User: I have a nanobody designed against a bacterial XRE family transcriptional regulator.

Target: MKLYGYRGKSNISGLRIRQARVKRKFSQEDLAKKLQLIGLDITQKTISNIENGNRIVPDYELQFYAKVLQVGILWLLGMTDDKS

Starting design: QVKLEESGGGSVQTGGSLRLTCAASGRTDSILAMGWFRQAPGKEREFVSGISLSIGTTGYADSVKGRFTISRDNAKNTVDLQMNSLKPEDTAIYYCAALMSIDGDGTNSLYVYWGQGTQVTVSS

How does it sit?

Reply: All structures and outcomes here are computed, not measured. Numbering runs sequentially along each chain, not by an antibody scheme.

The nanobody gathers around the target's helical L37, touching it with A33 in CDR1, framework F37, and A97 and V112 in CDR3, while I51 makes a backbone hydrogen bond to it. CDR2 meets the target's I38 and F64, CDR3 its K34 and V68, and the framework its K33, Q36 and D41.

User: T57 in CDR2 hydrogen-bonds to the backbone of the target's I38 and rests against F64. What does T57->F do?

Reply: It is predicted to impair binding, and the mutant has no reliable pose. Phenylalanine lacks the hydroxyl and may be too bulky here.

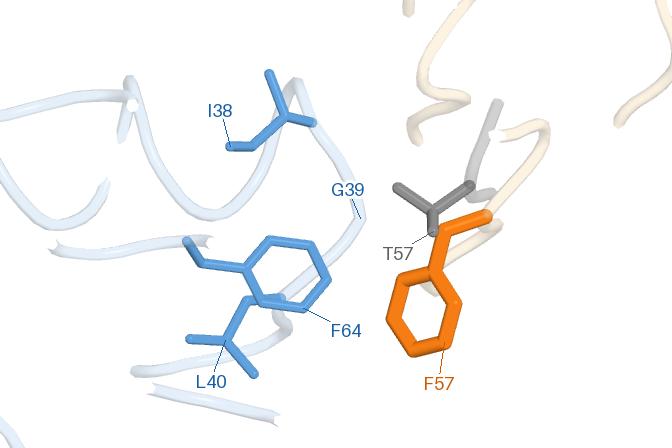
T57->F near I38 and F64, with the old side chain gray, the new one orange and target residues blue. Only one of the repeated predictions is pictured each time, with dashes for its possible hydrogen bonds; some don't hold up in repeat predictions, and the text doesn't count them.

User: S101 in CDR3 has no consistent target contact. What about S101->N?

Reply: This swap is predicted to improve binding, so it stays. N101 only brushes the target's Q70, too little to explain the gain.

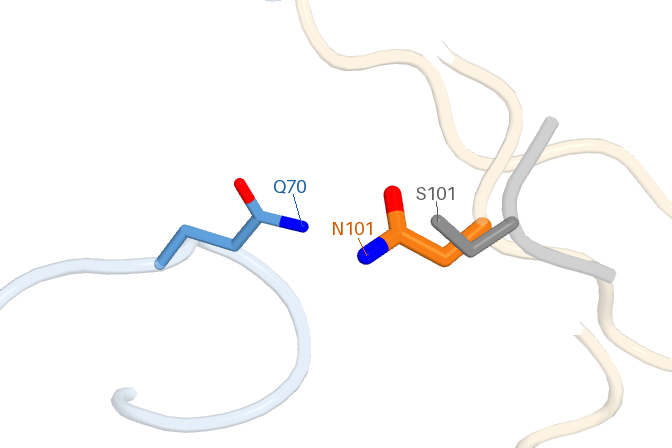
S101->N beside the target's Q70.

User: V112 lies against the target's L37. How does V112->Y fare?

Reply: It is predicted to destabilize the complex severely. No dependable pose emerges, probably because the ring outgrows the space beside L37.

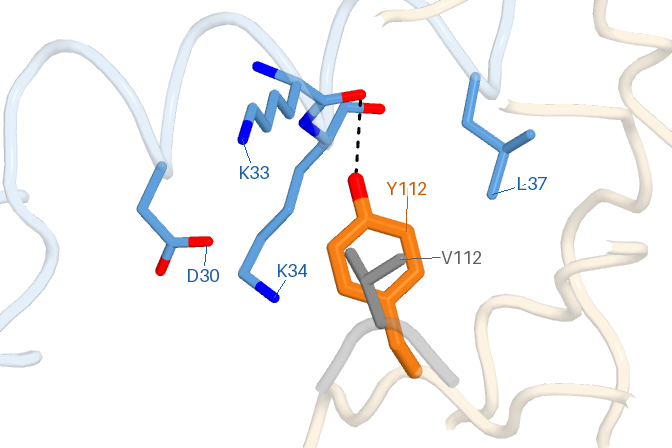
V112->Y with the target's K33, K34 and L37.

User: And A98->D, where the CDR3 alanine grazes the target's L37?

Reply: Binding is predicted to diminish sharply, and the placement becomes uncertain. A charge is likely costly to bury so near a hydrophobic contact.

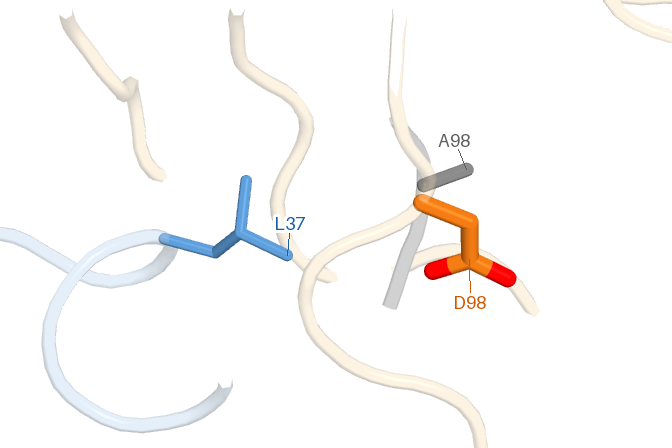
A98->D overlaid on the earlier pose, near the target's L37.

User: Its neighbor A97 packs against that same leucine. What happens with A97->P?

Reply: Proline is predicted to impair binding and yields no trustworthy pose. It removes a backbone NH and may distort the base of CDR3.

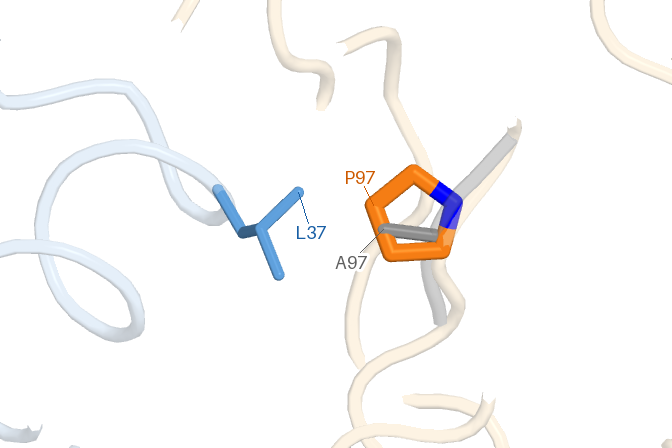
A97->P beside the target's L37.

User: S52 in CDR2 sits against the target's I38. What about S52->D?

Reply: The swap is predicted to stabilize the complex and joins N101 in the best design so far. D52 keeps the I38 contact and forms a salt bridge with the target's K67. That pairing plausibly outweighs the accompanying loss of T57's hydrogen bond to I38.

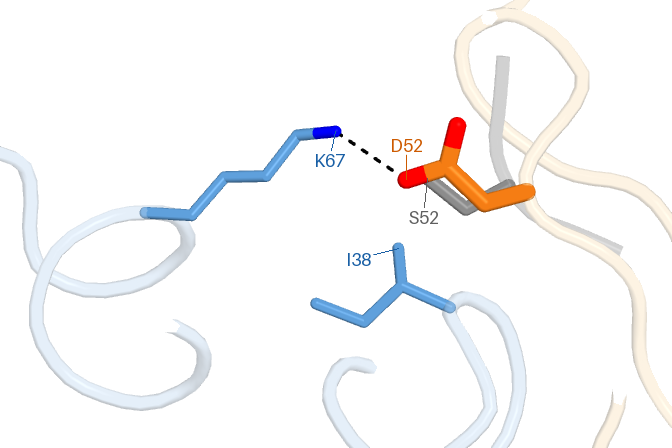
S52->D with the target's I38 and K67.

User: N108 in CDR3 leans on the target's F26. How does N108->L do?

Reply: It is predicted to diminish binding. Although leucine could suit an aromatic partner, L108 leaves F26 and merely skims the target's R24 and Q70, which may explain the loss.

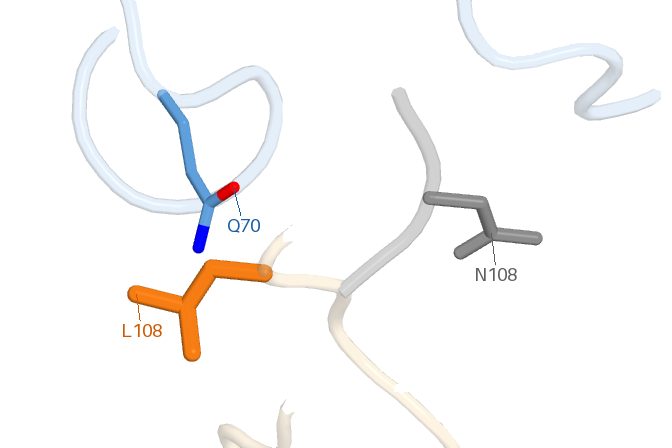
N108->L near the target's Q70, with the old binder overlaid on the new pose.

User: Take S54->I/D105->V. S54 in CDR2 grazes the target's K67, and D105 in CDR3 makes no lasting contact.

Reply: Together they are predicted to impair binding greatly, leaving no credible pose. Both trade polar groups for greasy ones, but neither can be blamed individually.

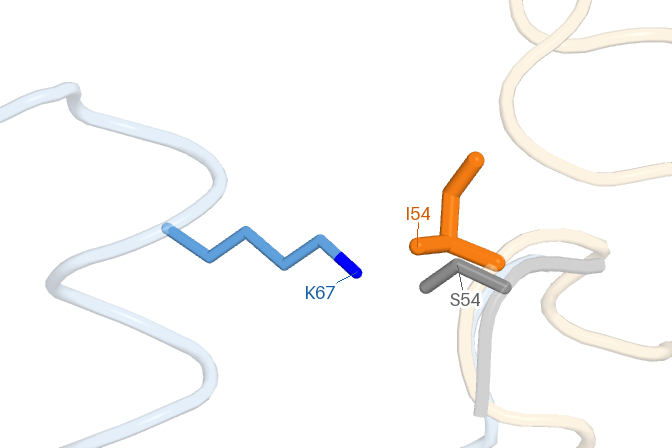
S54->I beside the target's K67.

User: What about D105->E alone, at that noncontacting position?

Reply: Despite keeping the charge, it is predicted to destabilize the complex. E105 also stays clear of the target, so contacts offer no explanation.

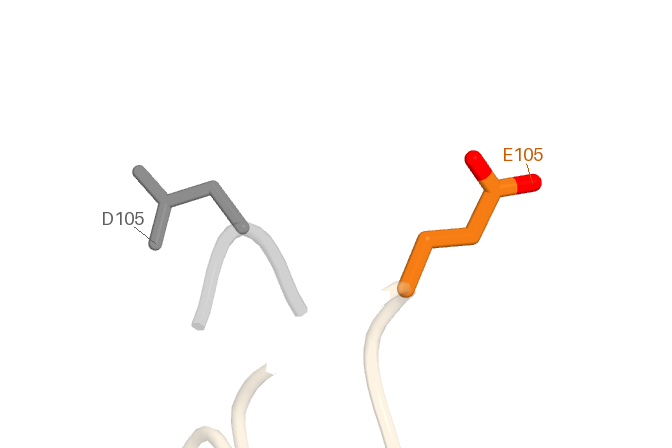
D105->E with the old binder overlaid on the new pose and no target residue close enough to draw.

User: G50 in CDR2 lightly touches the target's Q36 and L37. And G50->M?

Reply: Binding is predicted to diminish steeply. The pose is unresolved, suggesting that the target approaches too closely to admit a long side chain.

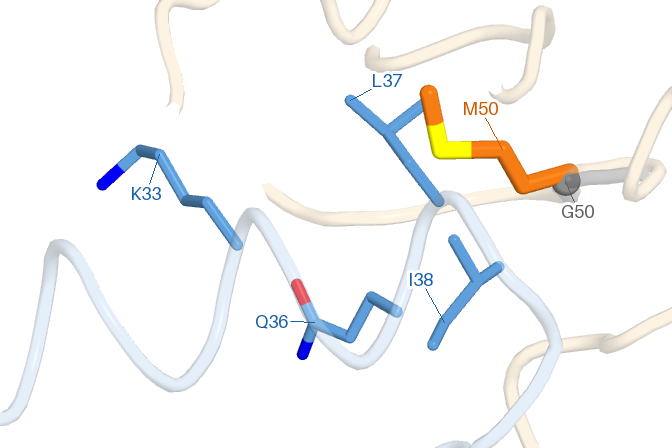
G50->M overlaid on the earlier pose, near the target's Q36 and L37.

User: T57 still rests on the target's F64. What does T57->G do?

Reply: Glycine is predicted to impair binding, and it holds no steady contact. Given the phenylalanine result, this spot seems to suit a modest side chain that reaches F64 without crowding it.

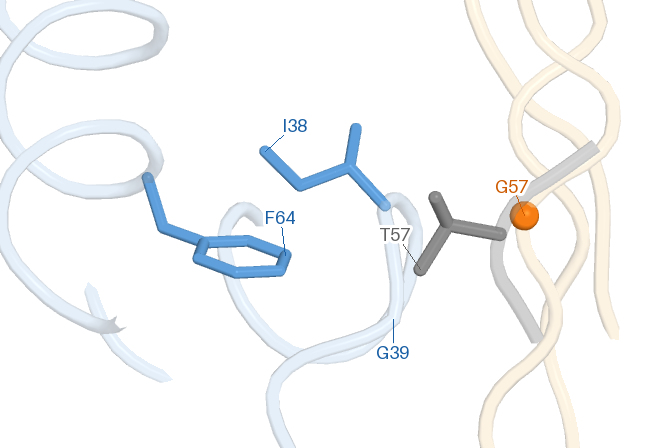
T57->G with the target's I38, G39 and F64.

User: L110 in CDR3 packs against the target's K34 and V68. How about L110->K?

Reply: This mutant is predicted to destabilize the complex markedly and has no convincing pose. A positive charge probably clashes with the target's K34 and R24, and suits V68 poorly.

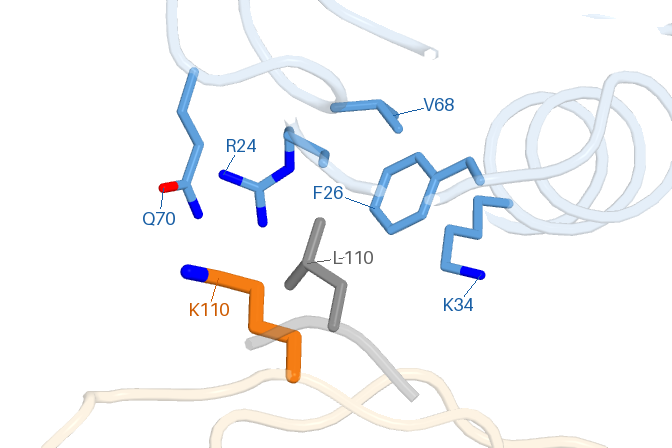
L110->K overlaid on the earlier pose, among the target's R24, K34 and V68.

User: Back at N108, against the target's F26, what does N108->E give?

Reply: It is predicted to diminish binding. E108 gains a hydrogen bond to the target's Q70 but, like leucine, gives up F26, so that contact may matter more.

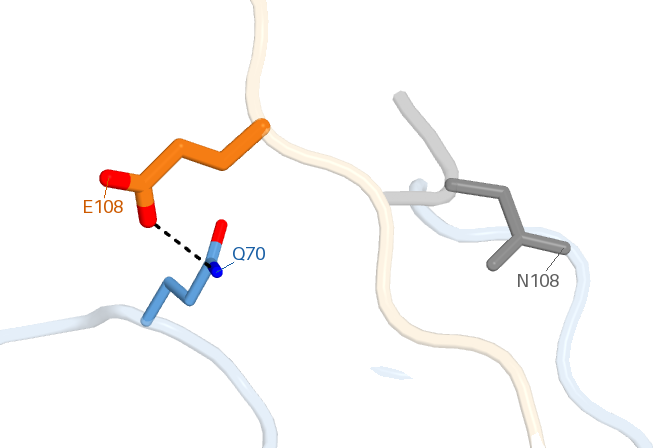
N108->E near the target's Q70, with the old binder overlaid on the new pose.

User: And V112->I, at the valine touching the target's L37?

Reply: Isoleucine is predicted to boost binding substantially and is carried forward. I112 keeps L37 and also reaches the target's K33 and K34. One extra carbon apparently fills space along the lysines' nonpolar stems, where tyrosine seems too large.

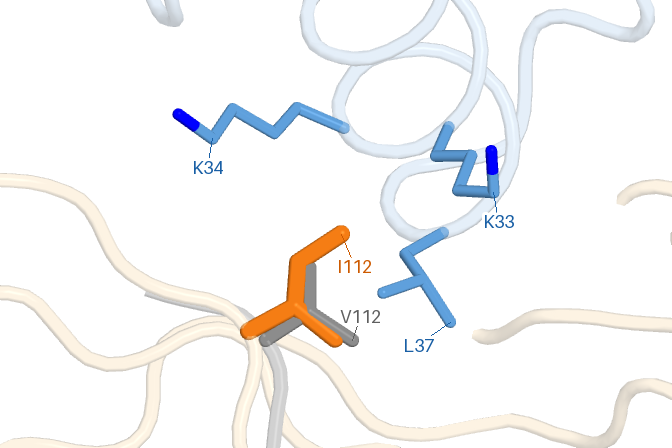
V112->I with the target's K33, K34 and L37.

User: G35 in CDR1 makes glancing contact with the target's L37. What comes of G35->W?

Reply: Tryptophan is predicted to impair binding heavily, and the mutant finds no settled pose. Glycine probably leaves room for L37 to nestle against the nanobody, and a large ring would take that room away.

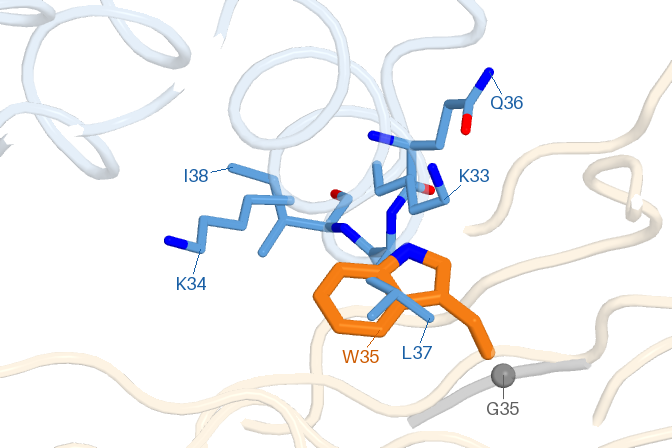
G35->W overlaid on the earlier pose, near the target's K33, K34, Q36, L37 and I38.

User: Consider A33->G/L110->M. A33 packs on the target's L37 and I38, while L110 now touches V68 and hydrogen-bonds through its backbone to K34.

Reply: The pair is predicted to improve binding, and both are kept. G33 only brushes L37 and I38. M110 retains the hydrogen bond and trades V68 for packing against F26, K34 and Q70. The backbone bond to L37 passes from the binder's I51 to its M34, and its L99 gains contact with L37. Flexible, uncharged methionine may fit better, or glycine may let the binder resettle; their effects cannot be separated.

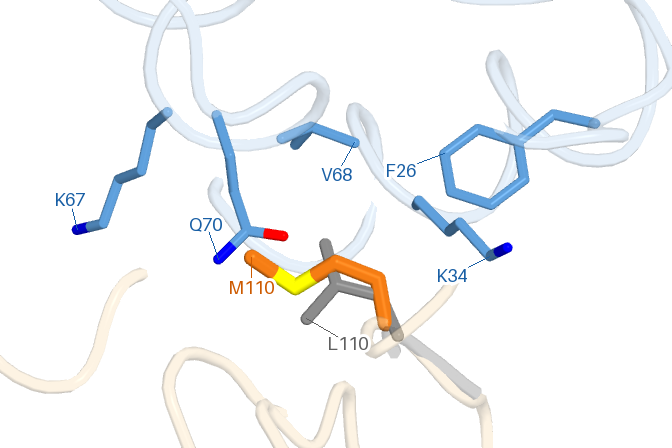
L110->M with the target's F26, K34, K67, V68 and Q70.

User: Which design comes out best overall?

Reply: The one carrying A33->G/S52->D/S101->N/L110->M/V112->I. It is predicted to bind far better than the starting design, and its interface is modelled with confidence.

Final design: QVKLEESGGGSVQTGGSLRLTCAASGRTDSILGMGWFRQAPGKEREFVSGIDLSIGTTGYADSVKGRFTISRDNAKNTVDLQMNSLKPEDTAIYYCAALMNIDGDGTNSMYIYWGQGTQVTVSS

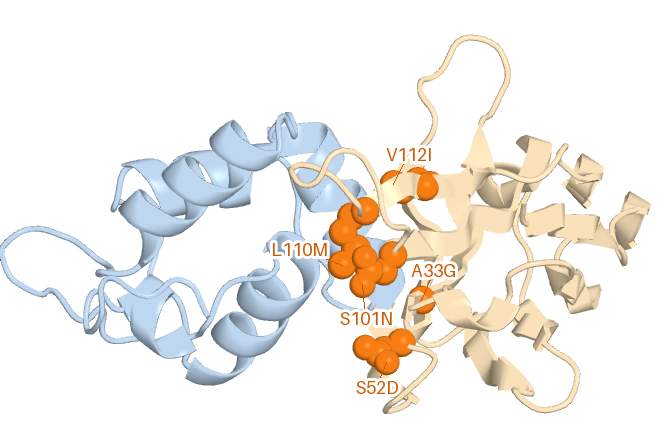
The whole final complex, with the target pale blue, the binder pale orange and the side chains that differ from the start as orange spheres.

User: What does this target want from a binder?

Reply: The predictions favor a snug hydrophobic cradle for the target's L37, built from the binder's F37, A97, L99 and I112 and a backbone hydrogen bond from M34. Isoleucine does best among the residues tried at 112, where it also covers the target's K33 and K34, with the binder's W114 alongside K33. Around that center, they favor aspartate at 52 to pair with the target's K67, threonine at 57 against its F64, and asparagine at 108 against its F26. Position 110 suits an uncharged, nonpolar chain beside the target's K34, though methionine there appears only together with G33.

They argue against bulk at the binder's G35 and G50, aromatic rings at 57 and 112, and stripping away the side chain at 57. Proline at 97, a negative charge at 98 and a positive charge at 110 are also best avoided.